Varying an antibody against dephospho-CoA kinase

The target is a sequence from bacterial dephospho-CoA kinase: MTLEEKFRLLSEEVMKNMANPDLDLELCFPNEAEEGCEVKKYPYLRVKYVVEGHDLYEKEIDIDPEYWEKDVKDLANFVSFQIQQFMEEIDSVEYGGE

The starting antibody Fv is: VH: EVQLVQSGAEVKKPGASVKVSCKASGYTFTRRIMHWVRQAPGQGLEWIGGISPGLGLTFYRRKFQGRVTMTADTSTSTVYMELSSLRSEDTAVYYCARPKSKGGSSGFYWGQGTLVTVSS VL: DVQVTQSPSSLSASVGDRVTITCRSSQSLKGIKGRNALSWYLHKPGKAPQLLIYEASSRASGVPDRFSGSGSGTDFTLTISSLQPEDFATYYCQQTLNVPFTFGQGTKVEIK

A model of the two together, with the target as the first chain:
């Protein structure tokens, strides 16, 4: 399985875990020039989250080489956990904490 | 009033496992990640990992991967952290901690701590 | 992973002294709306860590105003303007921008 194939499966698994229509993920690879993707040394995920009536929020989740050896499920858990932390912080900013 | 109440101190032999509980109250249990942090004697604070009860997801710091398991029981609002293959350097006070704001930028509410002693 | 490094690792001071502790991050801690995901804690043996400062400069509820935080991005400072007897403890910075959340190695403040 190539790294690209692995990260494509990763994106699918993350979207299943999150199941959120306001969340958008974009996988960015080295050597690819795509709109909104910065050329970086390592692959990363661009996370976009839209709060209705509020700003669009973006985060980049770098997938450092130490994570490349994890199987897809473990890597998906890592990414999903980061996204949940990001969305929780956005909710704190937009609606206050508790 | 957020409260995190942990299980009592444990004494274990090397190679054994320990399971520490953290019972949460005063908030919606499934809407916050619960984190675990430890401090060994004479050492700094060390983040172990966390669990999202709402999504059923866990993430562990690499150093603990393969030795730690975190679970949640939503019916009792309780998180468990189990650490296996214990070594003397695992002697520490273990804390559960919940972010004060979502995401943790405003600091944490902390449990009272659970001393785990690993000795032969 | 994001690393944070404190300086100094220990210091000796007298009651009434001004104390400063620094924390440097391996990358910017500016998060959503430019808020710095950096907290300061006081820790005494046998007690849970006590939050002092969050978002780099905001004082937590019930924390005396002799504690102040400053800095942004990668460089942060905790200041105790006039050290009190109860302030002899170990202080930690923590980043909460990305998991794994990481702590500085601690700064032990001891009575001279």
């Amino acid at each position: 399985m190539t790294l690209e194939e692995k990260f494509r499966l990763l994106s699918e698994e993350v979207m299943k875990n999150m199941a959120n229509p306001d969340l958008d993920l974009e996988l960015c690879f080295p050597n690819e020039a795509e709109e909104g993707c910065e050329v970086k040394k390592y692959p990363y995920l661009r996370v976009k989250y839209v709060v209705e009536g509020h700003d669009l929020y973006e985060k980049e989740i770098d997938i450092d080489p130490e994570y490349w050896e994890k199987d897809v499920k473990d890597l998906a858990n890592f990414v999903s956990f980061q996204i949940q932390q990001f969305m929780e912080e956005i909710d704190s900013v937009e609606y206050g904490g508790e | 009033e957020v409260q995190l109440v942990q299980s009592g101190a444990e004494v274990k032999k090397p190679g054994a496992s320990v399971k520490v509980s953290c019972k949460a109250s005063g908030y919606t249990f499934t809407r916050r990640i619960m984190h675990w942090v430890r401090q060994a004697p004479g050492q700094g604070l060390e983040w172990i990992g966390g669990i999202s009860p709402g999504l059923g997801l866990t993430f562990y710091r690499r150093k603990f991967q393969g030795r730690v398991t975190m679970t949640a029981d939503t019916s009792t609002s309780t998180v468990y952290m189990e650490l296996s293959s214990l070594r003397s350097e695992d002697t520490a006070v273990y804390y559960c901690a919940r972010p004060k704001s979502k995401g943790g930028s405003s600091g944490f509410y902390w449990g009272q701590g659970t001393l785990v002693t690993v000795s032969s | 992973d994001v690393q944070v490094t404190q300086s100094p690792s220990s210091l000796s001071a007298s009651v009434g002294d001004r104390v400063t502790i620094t924390c440097r991050s391996s990358q910017s801690l500016k998060g959503i709306k430019g808020r710095n995901a950096l907290s300061w804690y006081l820790h005494k043996p046998g007690k849970a860590p006590q939050l002092l400062i969050y978002e780099a400069s905001s004082r937590a509820s019930g924390v005396p105003d002799r504690f102040s935080g400053s800095g942004s991005g990668t460089d942060f400072t905790l200041t105790i303007s006039s050290l009190q007897p109860e302030d002899f403890a170990t202080y930690y910075c923590q980043q909460t921008l990305n998991v794994p959340f990481t702590f500085g190695q601690g700064t032990k403040v001891e009575i001279k």

All structures and binding effects here are computed predictions, not measurements.

Is the heavy-chain variant H:G50→Y predicted to bind more strongly or more weakly than the start? Far more weakly. (H: and L: mark the antibody's heavy and light chains, each numbered sequentially; target residues have no prefix.) This CDR-H2 glycine only grazes F81, and tyrosine yields no reliably placed complex, perhaps because the ring has no room. The start remains the current lead, on which the next step builds.

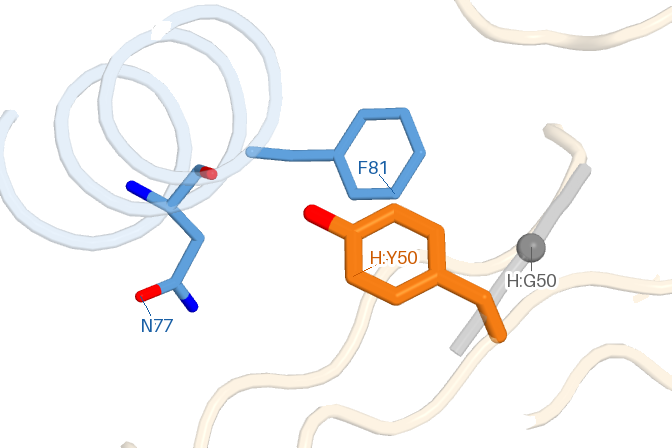
H:G50→Y is shown with the old residue in gray, the new in orange, and target N77 and F81 in blue. Throughout, dashed lines are the polar contacts of just the one model drawn; a bond that most other predictions lack is treated as absent in the text.

Does L:K33→F make modelled binding tighter, looser or the same? About the same, so lysine stays. In CDR-L1, it rests on V93 and forms a salt bridge with E94, whereas phenylalanine lies against Y57, I90 and V93. The added nonpolar contact may offset the lost charge pair.

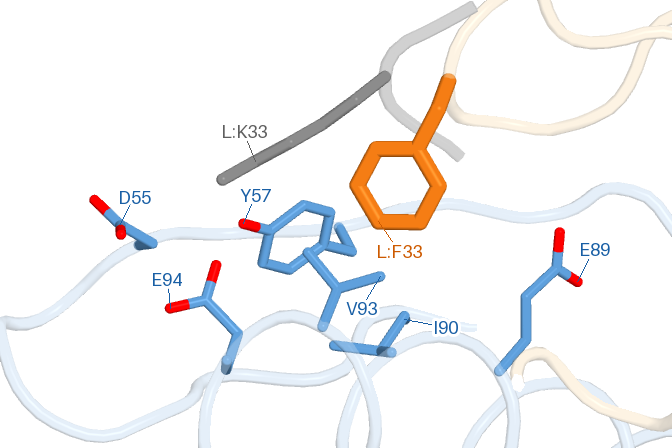
L:K33→F is shown with target Y57, I90, V93 and E94.

Is predicted binding preserved with H:R32→E + L:L97→D? Yes, essentially, and the current lead stands. The CDR-H1 arginine and CDR-L3 leucine only skim the target. Glutamate puts a like charge near E88 and aspartate just reaches K59, so neither position seems to contribute much in this setting.

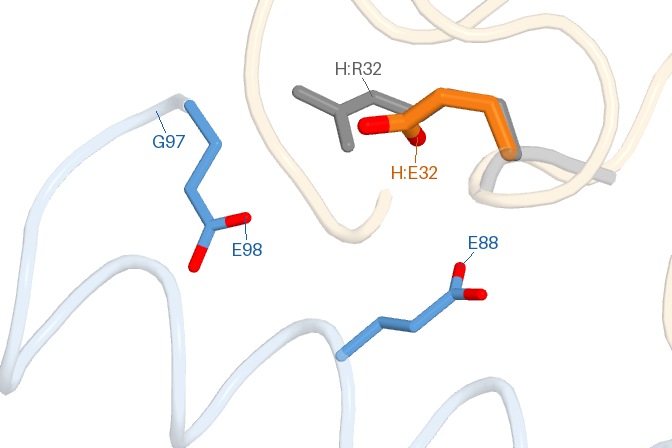
H:R32→E is shown with target E88, G97 and E98.

How does L:F101→S alter the computed interaction? It enhances it, and this variant becomes the current lead. The CDR-L3 phenylalanine lies against Q85, while serine makes no lasting contact. Removing the ring may let the partners settle differently: H:R31 gains a salt bridge with D91, and H:S52 now meets F81.

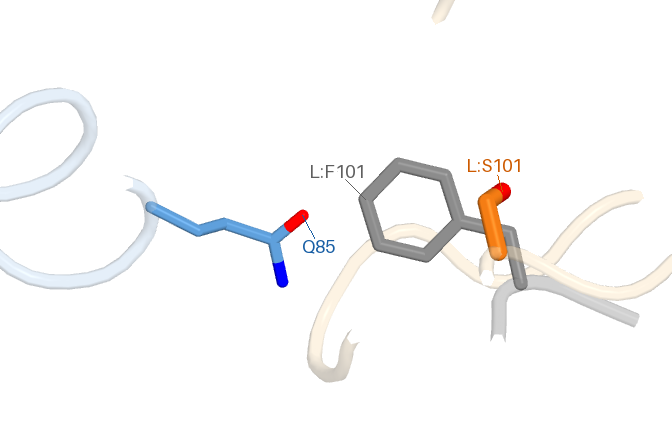
L:F101→S is shown with target Q85.

What verdict would you give H:K102→T? Neutral; predicted binding is flat, and lysine stays. This CDR-H3 residue trades packing against G96 for a glancing touch on S92, suggesting that its long, charged side chain is dispensable.

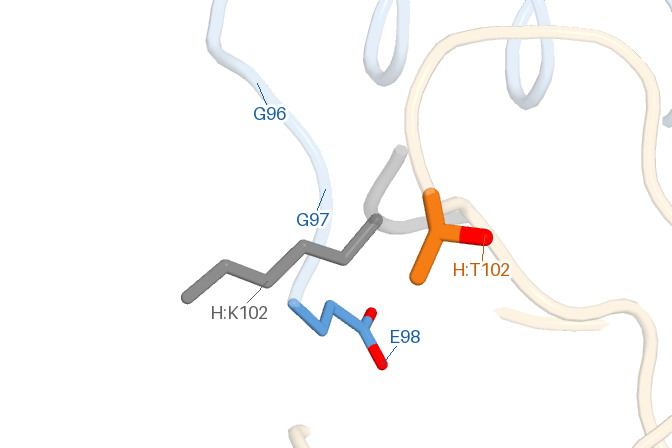
H:K102→T is shown with target G96, G97 and E98.

Should H:S101→D + L:I32→L give a stronger or a weaker binder? A far weaker one by prediction, so both are dropped. In CDR-H3, serine hydrogen-bonds with S92 and the backbone of E98; aspartate loses both bonds and brings negative charge to an acidic region. In CDR-L1, leucine loses isoleucine's F86 contact and backbone hydrogen bond to E89. Either substitution could be responsible.

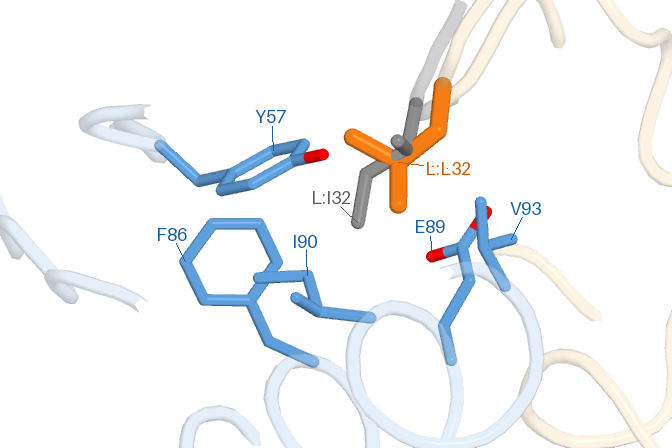
L:I32→L is shown with target Y57, F86, E89, I90 and V93.

Is modelled binding tighter, looser or the same with H:I51→F? Far looser, and isoleucine stays. Both residues at this CDR-H2 position hardly reach F81, so the contacts do not explain the result.

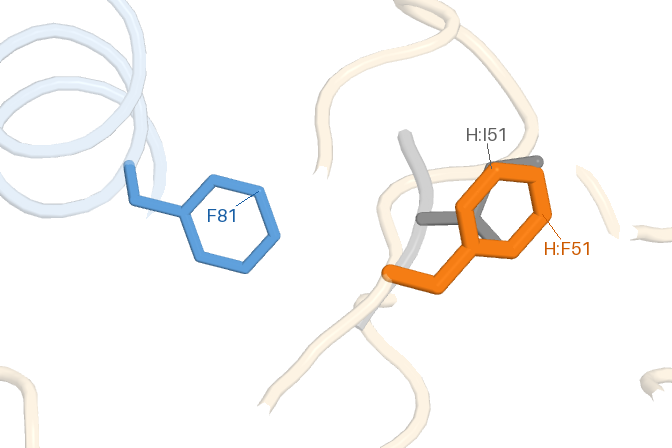
H:I51→F is shown with target F81.

Does H:G104→P + L:N98→I preserve predicted binding? No, it is reduced, and neither is kept. In CDR-H3, proline lies against Q85, E88 and E89 but loses glycine's backbone hydrogen bond to S92. In CDR-L3, isoleucine cannot reproduce asparagine's hydrogen bond to K59. The new packing apparently fails to repay the lost polar contacts.

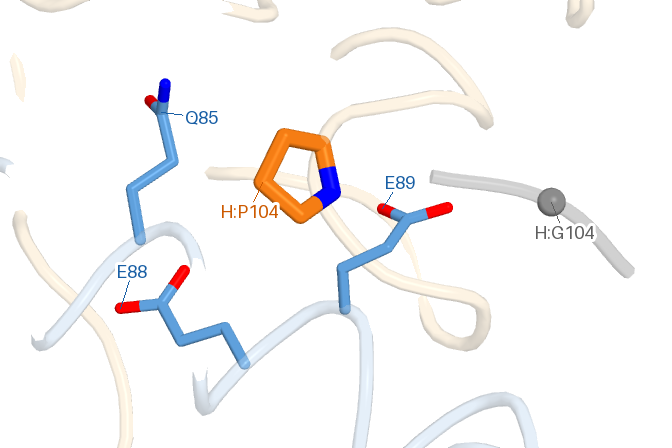
H:G104→P is shown with target Q85, E88 and E89, the old binder overlaid on the new pose.

What does L:A37→L + L:S101→N do to the computed interaction? It strengthens it, and both enter the current lead. Neither old residue holds a steady contact. Now the CDR-L1 leucine reaches E89 and the CDR-L3 asparagine hydrogen-bonds to Q85. An amide is a natural partner for glutamine, though this step cannot divide the credit.

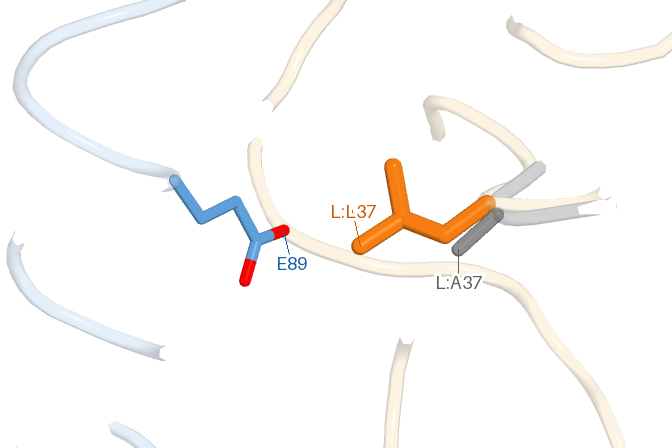
L:A37→L is shown with target E89.

How would you judge L:I32→V? Neutral; expected binding holds level, and isoleucine stays. Valine gives up I90 but retains Y57, F86, V93 and the contacts with E89, including the backbone hydrogen bond. Like isoleucine, and unlike leucine, it branches next to the backbone, which may suit this patch.

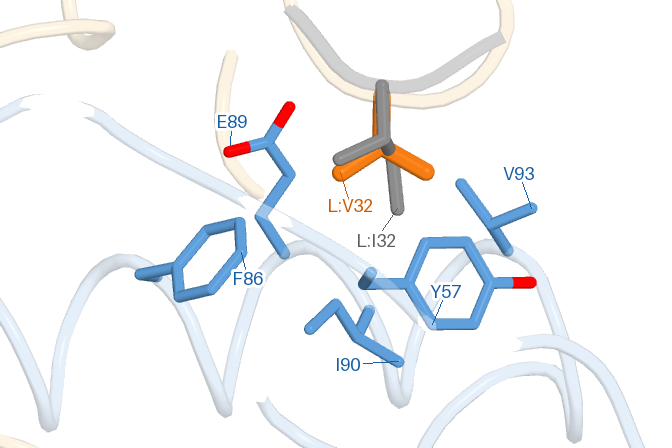
L:I32→V is shown with target Y57, F86, E89, I90 and V93.

Which describes H:R32→Y + H:P99→L, a stronger predicted binder or a weaker one? A stronger one, which becomes the current lead. Tyrosine gives up the salt bridge that arginine by now makes with D91, but lies against E88 and E98 and hydrogen-bonds to the E98 backbone. In CDR-H3, proline only brushes E88, while leucine rests on Q85. H:Y27 and H:T28 also engage E98, so the pair may help CDR-H1 hold the end of the target chain.

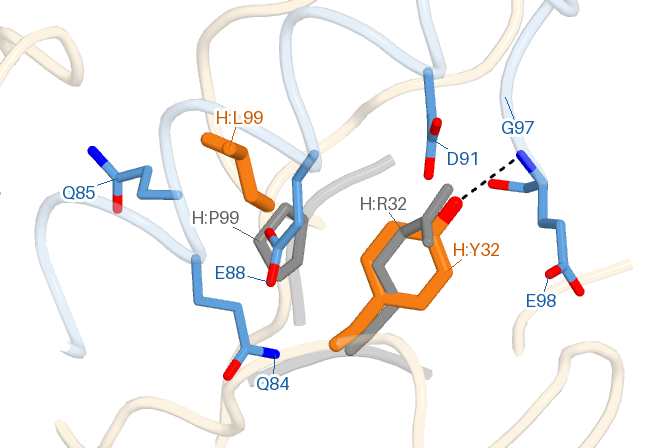
H:R32→Y + H:P99→L is shown with target Q85, E88, D91 and E98.

Would you call H:Y32→R + L:L37→A tighter, looser or the same? Looser in the prediction, so neither reversal is adopted. Arginine forms salt bridges with D91 and E98, but the hydrogen bonds from H:Y32 and H:T28 to E98 vanish, and alanine no longer reaches E89. Extra charge pairs seem insufficient to cover these losses.

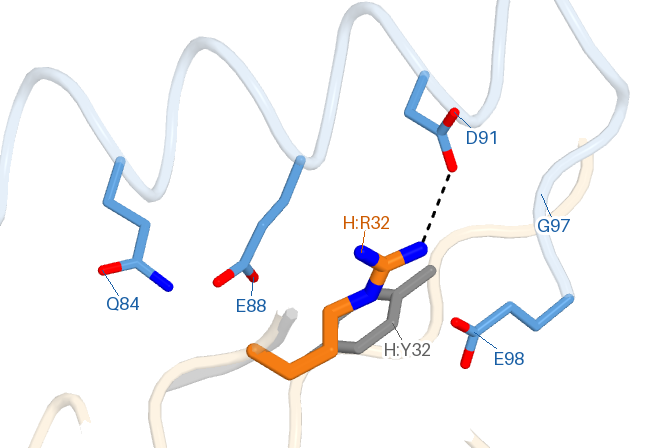
H:Y32→R is shown with target E88, D91 and E98.

Does computed binding hold up under H:L99→K + H:S101→L? No, it falls, and the current lead stands. Lysine scarcely reaches Q85, where leucine sits snugly. At H:101, leucine keeps the backbone bond to S92 but loses serine's bond to E98. H:Y27 and H:T28 release E98 too, which may contribute.

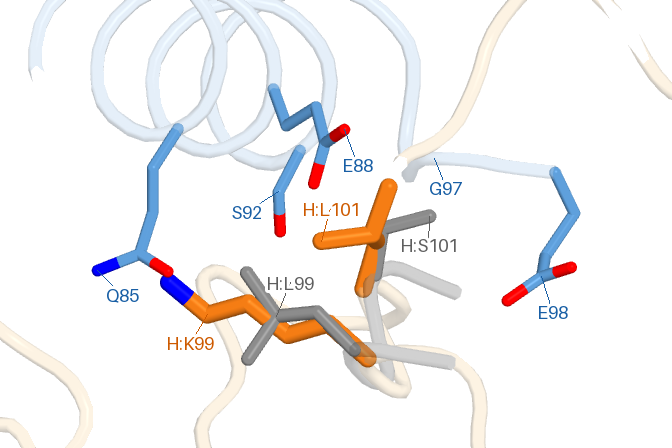
H:L99→K + H:S101→L is shown with target Q85, E88, S92 and E98.

How does L:K33→V affect the modelled interaction? It leaves it essentially unaltered, and lysine stays. In the current lead, lysine simply rests on V93, and valine does likewise, so the charge appears unnecessary.

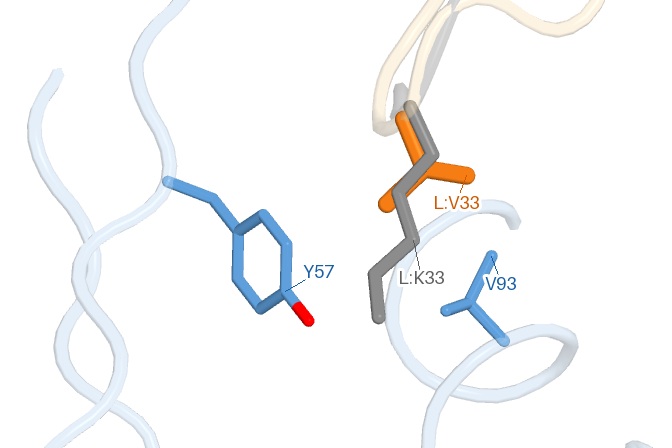
L:K33→V is shown with target Y57 and V93.

What is your verdict on H:Y32→E + L:I32→R? Unfavorable; predicted binding drops sharply, and both are discarded. Glutamate loses tyrosine's hold on E98 and sits against the like-charged E88. Arginine gains a salt bridge with E89 but forfeits F86, I90 and the backbone bond to E89. Either charged residue may be a poor replacement for close packing.

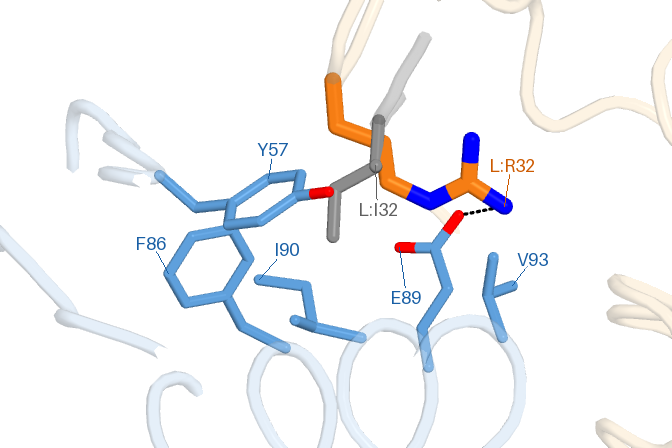
L:I32→R is shown with target Y57, F86, E89, I90 and V93.

Is H:S101→R expected to bind more strongly or more weakly than the current lead? More weakly, so serine stays. Arginine keeps the backbone bond to S92 but loses the bond to E98. Although H:R98 gains a salt bridge with E98, H:Y27 and H:T28 let go of it, suggesting that bulk here disturbs the surrounding network.

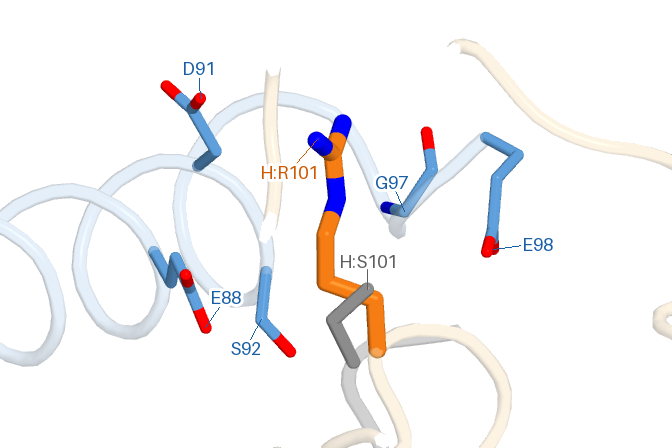
H:S101→R is shown with target E88, D91, S92 and E98.

The best design overall carries H:R32→Y + H:P99→L + L:A37→L + L:F101→N and is predicted to bind far better than the start: VH: EVQLVQSGAEVKKPGASVKVSCKASGYTFTRYIMHWVRQAPGQGLEWIGGISPGLGLTFYRRKFQGRVTMTADTSTSTVYMELSSLRSEDTAVYYCARLKSKGGSSGFYWGQGTLVTVSS VL: DVQVTQSPSSLSASVGDRVTITCRSSQSLKGIKGRNLLSWYLHKPGKAPQLLIYEASSRASGVPDRFSGSGSGTDFTLTISSLQPEDFATYYCQQTLNVPNTFGQGTKVEIK

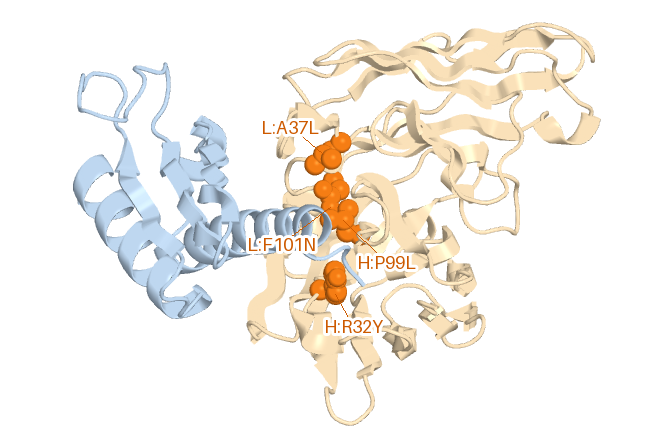
The final complex shows the target in pale blue, the antibody in pale orange, and side chains that differ from the start as orange spheres.

The predictions favor a binder that combines nonpolar packing with well-placed hydrogen bonds along the target's helical stretch from N77 to V93. H:I33, H:F59 and L:V99 cover F81, while isoleucine or valine at L:32 fits the patch around Y57, F86 and V93. Near Q85, a small polar residue at L:101 is preferred to phenylalanine. Asparagine there, and leucines at H:99 and L:37 against Q85 and E89, are supported only as members of pairs. At E98, the favored arrangement has tyrosine at H:32 and serine at H:101, backed by H:Y27 and H:T28.

L:33 and H:102 tolerate the substitutions tried. The predictions disfavor aromatic rings at H:50 and H:51, arginine at H:101, and the pairs that put aspartate or leucine at H:101, leucine or arginine at L:32, or proline at H:104 with isoleucine at L:98. Acidic as this surface is, they do not reward extra salt bridges that cost packing and hydrogen bonds.